A glutamate in a loop of CutA, the divalent-cation tolerance protein of an unclassified Streptomyces, follows a proline and a tyrosine at the site this nanobody covers. Around it lie helices and strands bearing aromatic and charged side chains. All structures and outcomes here come from a predictive model, not from measurement, and real binding may differ.

Target sequence: MADVRLCAVTITAPEEAWLADFVRSLVADRLCAGAHITSPIRSIYRWQSEIYDRPEAHVTLHTRAEHVPAIIARANDQHPYEVPCVVATEITDAAPDYAAWIVEQTERP

Starting nanobody: QVQLVESGGALVQPGGSLRLSCAASGFTISKAISRWYRQAPGKEREWVAGMKYLDGRISYEDSVKGRFTISRDDARNTVYLQMNSLKPEDTAVYYCNVNDVDAYWGQGTQVTVSS

Predicted structure:
Amino acid sequence: MADVRLCAVTITAPEEAWLADFVRSLVADRLCAGAHITSPIRSIYRWQSEIYDRPEAHVTLHTRAEHVPAIIARANDQHPYEVPCVVATEITDAAPDYAAWIVEQTERP
Amino acid sequence: QVQLVESGGALVQPGGSLRLSCAASGFTISKAISRWYRQAPGKEREWVAGMKYLDGRISYEDSVKGRFTISRDDARNTVYLQMNSLKPEDTAVYYCNVNDVDAYWGQGTQVTVSS
Repeated sequence: MADVRLCAVTITAPEEAWLADFVRSLVADRLCAGAHITSPIRSIYRWQSEIYDRPEAHVTLHTRAEHVPAIIARANDQHPYEVPCVVATEITDAAPDYAAWIVEQTERP
Repeated sequence: QVQLVESGGALVQPGGSLRLSCAASGFTISKAISRWYRQAPGKEREWVAGMKYLDGRISYEDSVKGRFTISRDDARNTVYLQMNSLKPEDTAVYYCNVNDVDAYWGQGTQVTVSS
């Protein structure tokens, strides 16, 4: 427990409903402890020579670093986009009880 | 107008095979992610198989690996799902999904595996 590295993972998607279902499945499988969805967001990006400016949904989830590869793999399989936004950043500090809760909720059998 | 029409669903015995088709119109299937989903009565819709278009990566849900094959015929603008060694738990409505920037769904085709 003392050396468990924690990550925040950012995912965006075109529809909040899909994103909610996706992260709900991650919580159910103990691949993340919790997820915070923000919607709508304004997403501006270039894709195949076109610039898009459209509403999307955003989530930040908290998990242990060892689960990040599985989250990325599941997103690559199921995400609506060809090149999905799935980005992890290391959590350097957290409130101690919250960090312990993340570790506990992501313990897999 | 974009339309996806699934076909090929049928009643088959366990161990049998089916090929599902998803014909697209108003849309070029080779420029989109192609996926198959299924939904059994009273259950959530689940992902079954997918094919990315940039690198051609194909992936399958674990319970169908080795039995199901997704493929695409660009000349016919059609996505296929070849289903072999069918089991009763494969019984579901199967949906074609294609994603570019927008998501498109077909109406579904019923597959029933029963003795």

Numbering runs sequentially along each chain, without an antibody scheme. Initially, the nanobody's CDR2 loop lies against that glutamate, CutA's Glu82, while CDR1 meets the residues just before it and CDR3 reaches CutA's Tyr52 and Arg54. Every mutation is in the nanobody and is made on the current lead, at first the starting design.

## Mutant 1

What follows from changing tyrosine 53 to phenylalanine, serine 59 to aspartate and asparagine 99 to methionine? Tyr53 hydrogen-bonds to CutA's Gln48 and Glu82, Ser59 bonds to its Asp77, and Asn99 rests on its Pro80.

Predicted binding is reduced, and the model cannot place the nanobody reliably. Losing the tyrosine hydroxyl and putting an acid beside CutA's Asp77 are both plausible causes.

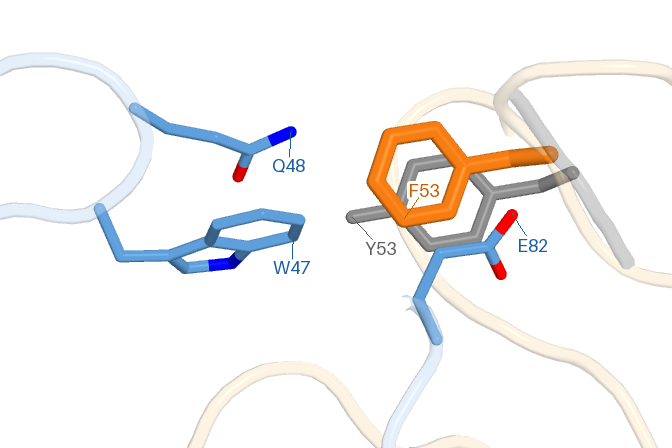
Tyrosine 53 to phenylalanine near CutA's Trp47, Gln48 and Glu82, with the old side chain gray, the new one orange and target residues blue. Throughout, dashed lines are the polar contacts of just the one model drawn; the description keeps to bonds found in a majority of the models.

## Mutant 2

How do arginine 35 to threonine and valine 101 to serine fare? Arg35, in CDR1, bonds to the target backbone at Asp77 and His79; Val101, in CDR3, lies against CutA's Tyr52 and Arg54.

Predicted binding is essentially unchanged. Thr35 makes no lasting contact and Ser101 keeps only a backbone bond to CutA's Arg54. New bonds from the nanobody's Tyr37 and Lys52 may compensate.

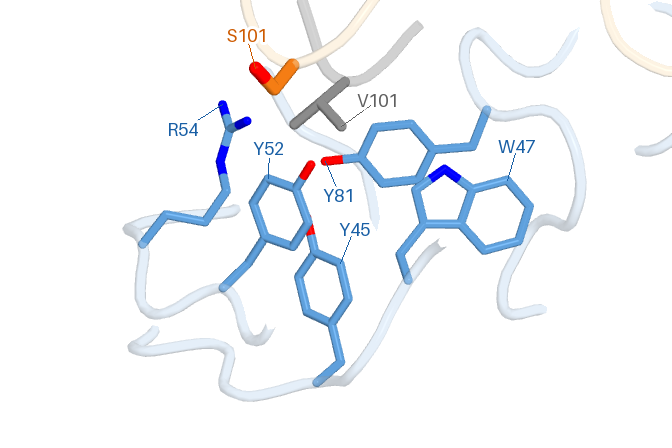
Valine 101 to serine beside CutA's Tyr52, Arg54 and Tyr81.

## Mutant 3

What about arginine 35 to serine with leucine 54 to glutamate? Arg35 holds the target backbone, and Leu54, in CDR2, nestles against CutA's Trp47 and Glu82.

The predicted effect is negative, with no dependable binding arrangement. Since a small residue at 35 was just tolerated, suspicion falls on the new acid, which could repel CutA's Glu82.

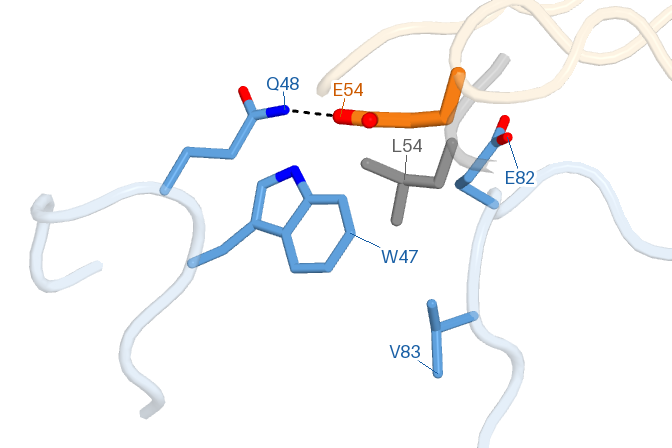
Leucine 54 to glutamate near CutA's Trp47, Gln48 and Glu82.

## Mutant 4

What happens with isoleucine 33 to threonine, lysine 52 to leucine and aspartate 102 to serine? Ile33 touches CutA's Tyr81 and Glu82, Lys52 bonds to its backbone at Asn76 and Glu82, and Asp102 forms a salt bridge with its Arg54.

This mutant is inferior by the score, and its placement is uncertain. Leucine cannot donate lysine's side-chain hydrogen bonds, though the other mutations may also cost something.

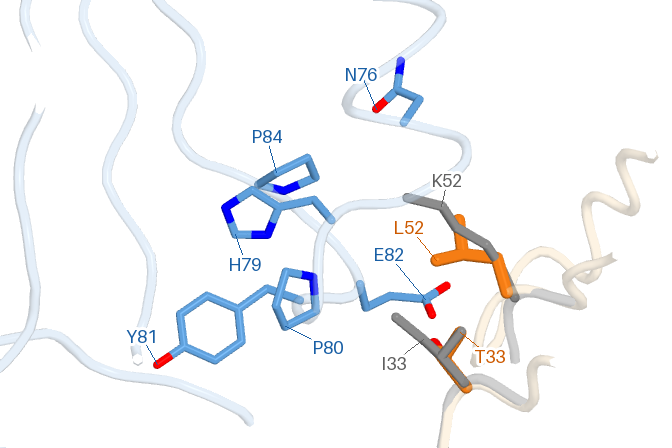
Lysine 52 to leucine and isoleucine 33 to threonine, laid onto the earlier design's pose near CutA's Asn76, Tyr81 and Glu82.

## Mutant 5

What does valine 101 to proline do alone? The valine touches CutA's Tyr52 and Arg54, bonding to the latter through its backbone.

The modelled interface improves, making this the current lead. Pro101 settles against CutA's Tyr81, although the neighbouring Asp102 loses its salt bridge in this model. Proline's compact ring may suit the aromatic surroundings while stiffening CDR3.

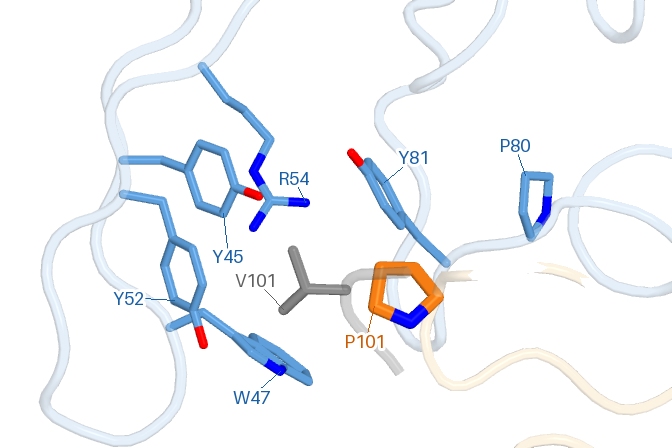
Valine 101 to proline among CutA's Tyr52, Arg54 and Tyr81.

## Mutant 6

How does the lead respond to isoleucine 33 to valine and aspartate 55 to threonine? Ile33 now rests on CutA's Tyr81, and Asp55 sits near its similarly charged Glu82.

The mutant is predicted to bind more tightly, and both mutations carry forward. Val33 spans CutA's Pro80, Tyr81 and Glu82, and Thr55 makes a backbone bond to that glutamate. Better fit, relief of repulsion or both may be responsible.

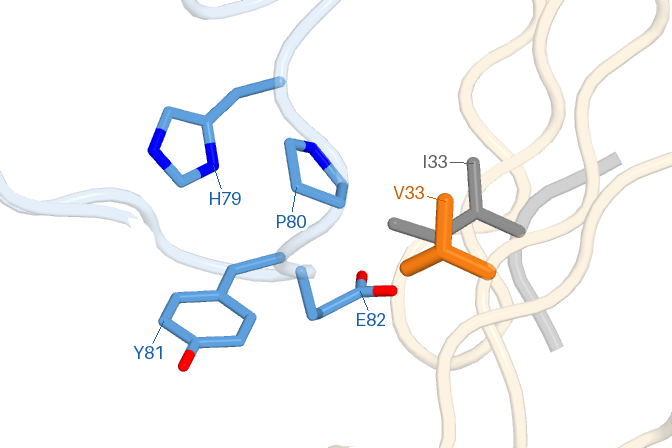
Isoleucine 33 to valine against CutA's Pro80, Tyr81 and Glu82.

## Mutant 7

What comes of tyrosine 53 to histidine and asparagine 99 to threonine? In the current lead, Tyr53 bonds to CutA's Trp47 and Gln48 and lies along its Glu82; Asn99 touches its Pro80.

The modelled interface deteriorates. Thr99 adds contact with CutA's Tyr81, but His53 retains only the backbone bond to its Glu82, probably because the shorter ring cannot reach as far.

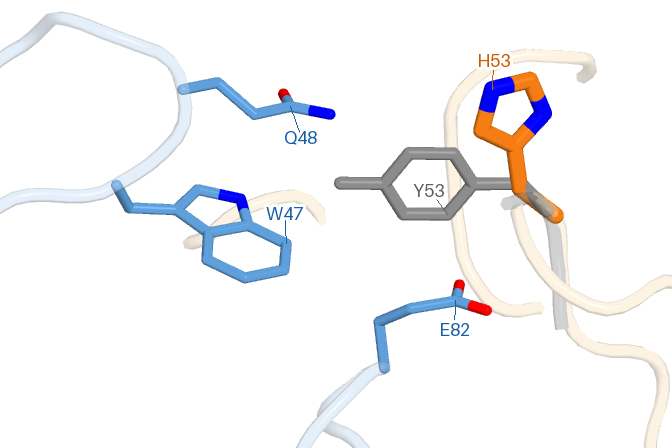
Tyrosine 53 to histidine near CutA's Trp47, Gln48 and Glu82.

## Mutant 8

What if the mutations are valine 33 to proline, tyrosine 53 to arginine and asparagine 99 to tyrosine? Val33 and Asn99 both touch CutA's Pro80, while Tyr53 links its Trp47, Gln48 and Glu82.

Predicted binding is sharply reduced, and no trustworthy pose emerges. Proline could distort CDR1, the new tyrosine could crowd the target loop, or the lost Tyr53 contacts could be to blame.

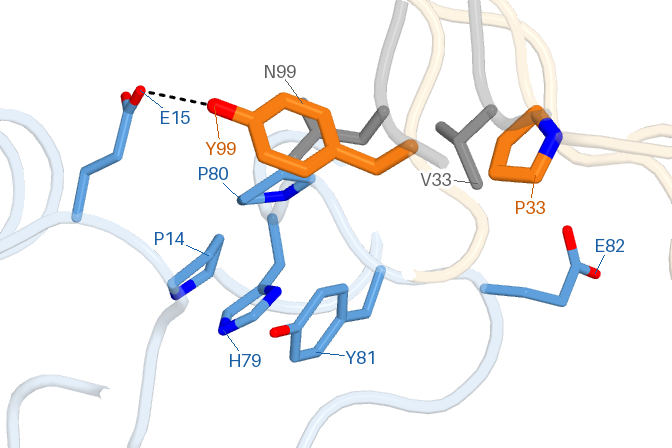
Asparagine 99 to tyrosine and valine 33 to proline near CutA's Pro80, Tyr81 and Glu82.

## Mutant 9

Where do arginine 35 to lysine, serine 59 to tyrosine and proline 101 to arginine lead? Arg35 now bonds to CutA's Gln78 backbone, Ser59 touches its Asp77, and Pro101, in this lead, meets its Tyr52 and Arg54.

The predicted effect is strongly negative. Arg101 reaches CutA's Tyr45, Trp47, Tyr52 and Tyr81, but the nanobody's Val33 loses packing and its Arg57 loses a salt bridge. Added bulk may push the partners out of register.

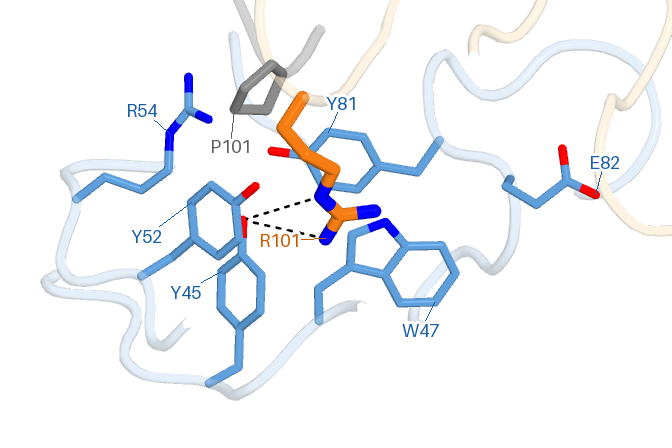
Proline 101 to arginine among CutA's Tyr45, Trp47, Tyr52, Arg54 and Tyr81.

## Mutant 10

How do tyrosine 53 to arginine, serine 59 to arginine and aspartate 102 to glutamate perform? The old residues respectively contact CutA's Trp47, Gln48 and Glu82; its Asp77; and its Arg54.

This mutant is far inferior by the score. Arg59 gains a salt bridge with CutA's Asp77, but Arg53 misses its Trp47 and Glu102 only grazes its Arg54. Geometry seems to matter as well as matching charges.

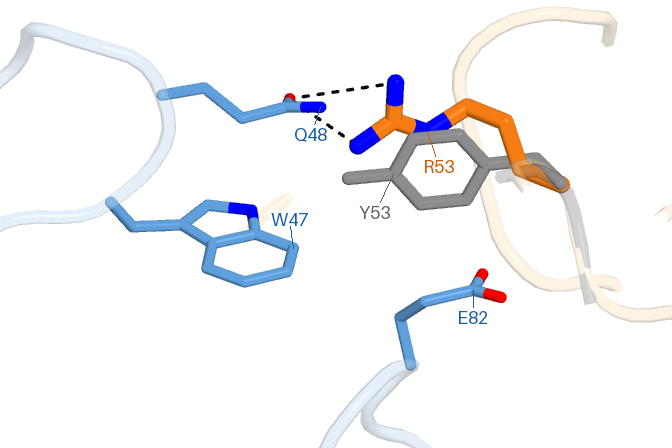
Tyrosine 53 to arginine beside CutA's Trp47, Gln48 and Glu82.

## Mutant 11

What is the effect of threonine 28 to aspartate, isoleucine 29 to valine and threonine 55 to asparagine? The two CDR1 residues make no persistent target contact, and Thr55 bonds through its backbone to CutA's Glu82.

Predicted binding stays about level, so the lead stands. Asp28 and Val29 remain off the interface, and Asn55 keeps the backbone bond, which apparently does not require threonine.

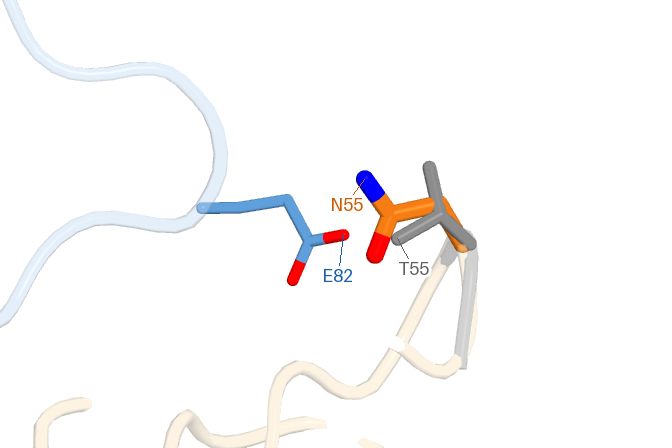
Threonine 55 to asparagine beside CutA's Glu82.

## Mutant 12

How does CDR3 take asparagine 99 to aspartate and proline 101 to tyrosine? Asn99 touches CutA's Pro80, and Pro101 its Tyr52 and Arg54.

The mutant is predicted to bind more weakly. Asp99 keeps its contact, while Tyr101 touches CutA's Tyr52 and trades packing on its Arg54 for a backbone bond. These modest shifts do not clearly explain the decline.

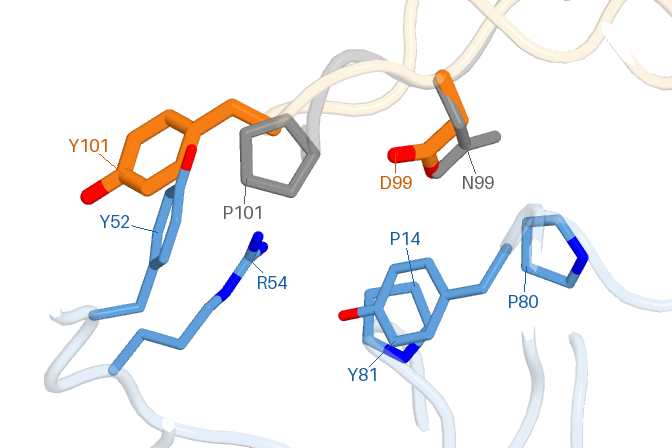
Proline 101 to tyrosine and asparagine 99 to aspartate near CutA's Tyr52, Arg54 and Pro80.

## Mutant 13

What results from tyrosine 53 to arginine, threonine 55 to asparagine and aspartate 100 to asparagine? Tyr53 and Thr55 both engage CutA's Glu82, Tyr53 also reaches its Trp47 and Gln48, and Asp100 has no stable partner.

The modelled interface deteriorates greatly. Asn100 bonds to CutA's Trp47, but Arg53 keeps only its backbone bond and Asn55 hardly meets the target. As Asn55 was tolerated before, losing the tyrosine is the likelier cause.

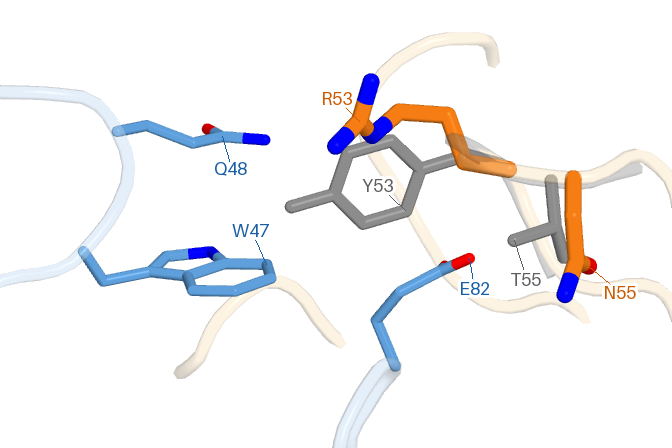
Tyrosine 53 to arginine and threonine 55 to asparagine near CutA's Trp47, Gln48 and Glu82.

## Mutant 14

What about arginine 35 to tyrosine, tyrosine 53 to serine and aspartate 102 to alanine? Arg35 touches CutA's Gln78 and Pro80, Tyr53 its Trp47, Gln48 and Glu82, and Asp102 its Arg54.

Predicted binding is reduced. Tyr35 spreads over CutA's Asp77 to His79 and Ser53 bonds to its Glu82. These gains probably fail to cover the loss of Tyr53's other bonds and Asp102's salt bridge.

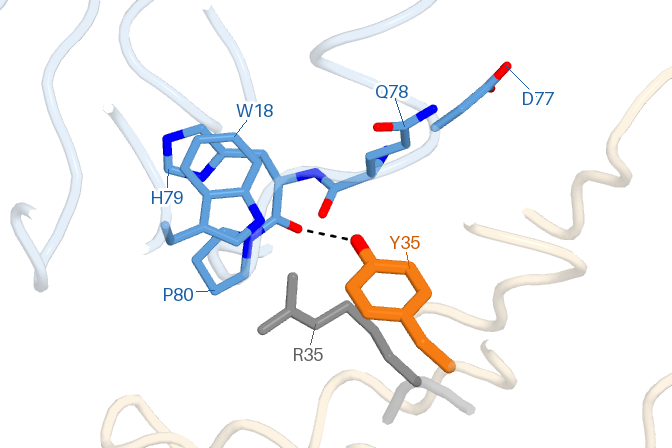
Arginine 35 to tyrosine near CutA's Asp77, Gln78 and His79.

## Mutant 15

How do arginine 35 to asparagine, leucine 54 to lysine and proline 101 to leucine turn out? Arg35 meets CutA's Gln78 and Pro80, Leu54 its Trp47, Gln48 and Glu82, and Pro101 its Tyr52 and Arg54.

Much weaker binding is predicted. Asn35 loses touch and Leu101 keeps proline's partners. Lys54 stays by CutA's Glu82 but leaves its Trp47 and Gln48, hinting that hydrophobic packing matters more here than opposite charge.

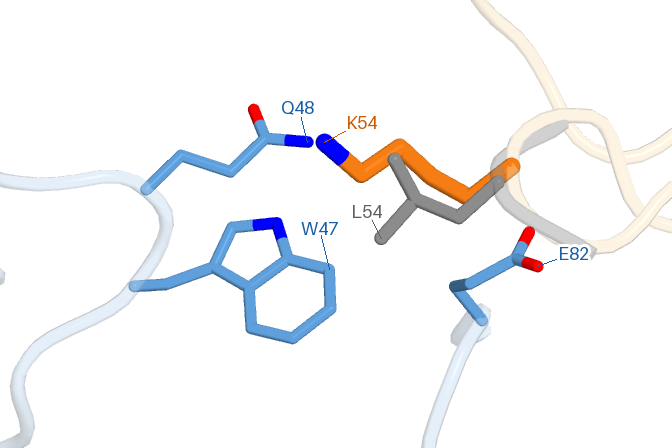
Leucine 54 to lysine near CutA's Trp47, Gln48 and Glu82.

## Mutant 16

What follows tyrosine 53 to leucine, serine 59 to arginine and alanine 103 to glycine? Tyr53 links CutA's Trp47, Gln48 and Glu82, Ser59 touches its Asp77, and Ala103, in CDR3, its Glu15.

The predicted effect is large and negative. Arg59 again pairs with CutA's Asp77, but Leu53 keeps only a backbone bond and Gly103 has no partner. The salt bridge apparently cannot offset these losses.

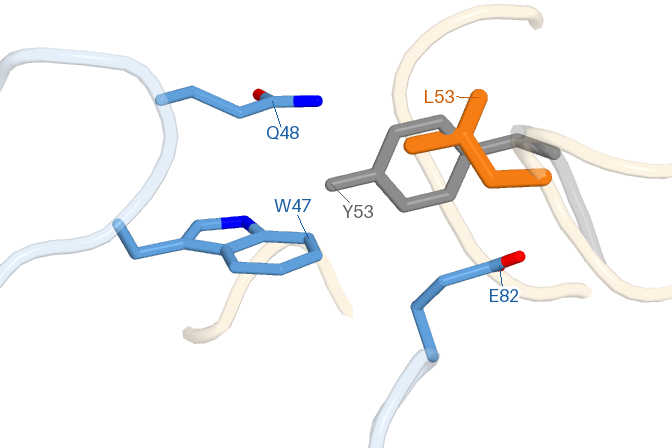
Tyrosine 53 to leucine near CutA's Trp47, Gln48 and Glu82.

## Mutant 17

What happens with threonine 28 to aspartate, arginine 35 to glycine and alanine 103 to serine? Thr28 has no regular partner, Arg35 contacts CutA's Gln78 and Pro80, and Ala103 touches its Glu15.

Predicted binding is greatly improved, and this becomes the current lead. Ser103 hydrogen-bonds to CutA's Glu15 and touches its Pro14. Asp28 and Gly35 make no steady contact, while the nanobody's Tyr37 now packs against CutA's Trp18. The new hydroxyl and the freed space may both help, but neither is tested alone.

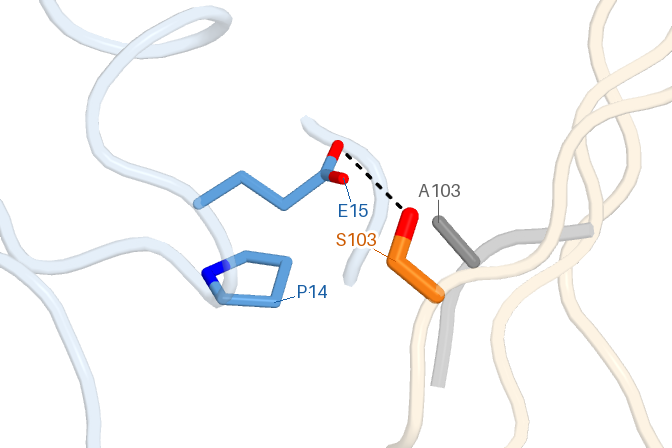
Alanine 103 to serine beside CutA's Pro14 and Glu15.

## Mutant 18

What do valine 33 to arginine and lysine 52 to arginine bring? Val33 covers CutA's Pro80 to Glu82, and Lys52 bonds to its backbone at Asn76, Tyr81 and Glu82.

The mutant is predicted to bind far more weakly. Arg52 keeps lysine's bonds and Arg33 adds backbone bonds, yet the nanobody's Tyr37, Arg45 and Tyr53 lose bonds to CutA's Trp18, Asp21 and Trp47, respectively. The larger side chains may shift the whole nanobody.

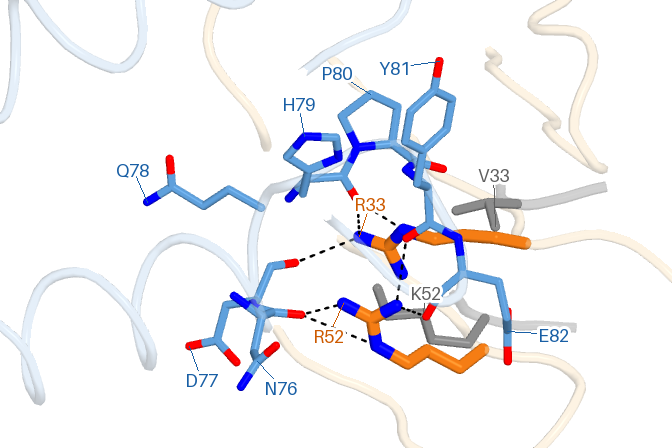
Valine 33 to arginine and lysine 52 to arginine near CutA's Asn76, Asp77, Pro80, Tyr81 and Glu82.

## What CutA wants

Mutant 17 is the best overall, far superior to the start by the score, with a confidently modelled interface. It carries Asp28, Val33, Gly35, Thr55, Pro101 and Ser103.

Final nanobody: QVQLVESGGALVQPGGSLRLSCAASGFDISKAVSGWYRQAPGKEREWVAGMKYLTGRISYEDSVKGRFTISRDDARNTVYLQMNSLKPEDTAVYYCNVNDPDSYWGQGTQVTVSS

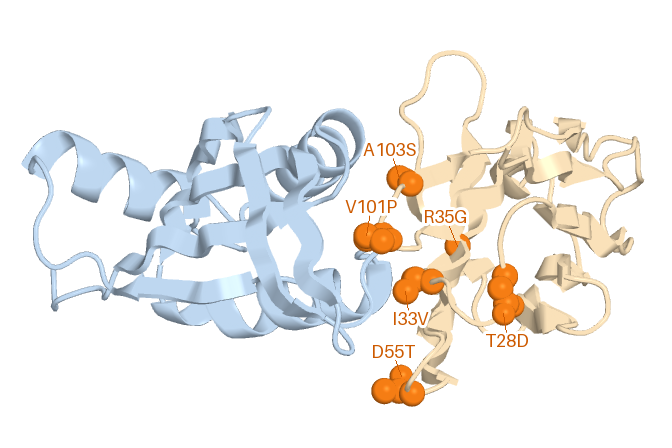
The final complex, with CutA pale blue, the nanobody pale orange and side chains that differ from the start as orange spheres.

The predictions favor a CDR2 wrapped around CutA's Glu82: lysine at 52 to bond the target backbone, tyrosine at 53 to reach its Trp47 and Gln48, hydrophobic leucine at 54, and a neutral polar residue at 55. The nanobody's Arg57 and Ser59 hold CutA's Asp77.

Elsewhere they favor compact side chains: valine at 33 on CutA's Pro80 and Tyr81, glycine at 35, asparagine at 99, and proline at 101, the only mutation tested alone. Asp102 pairs with CutA's Arg54, and Ser103 with its Glu15. In the framework, Tyr37, Glu44, Arg45 and Trp105 meet CutA's Trp18, Arg24, Asp21 and Glu15, respectively.

The predictions argue against replacing Tyr53, charging position 54, or adding bulk at 33, 59 or 101, although these lessons rest on combined mutations. Extra contacts count for little in these models when established ones are lost.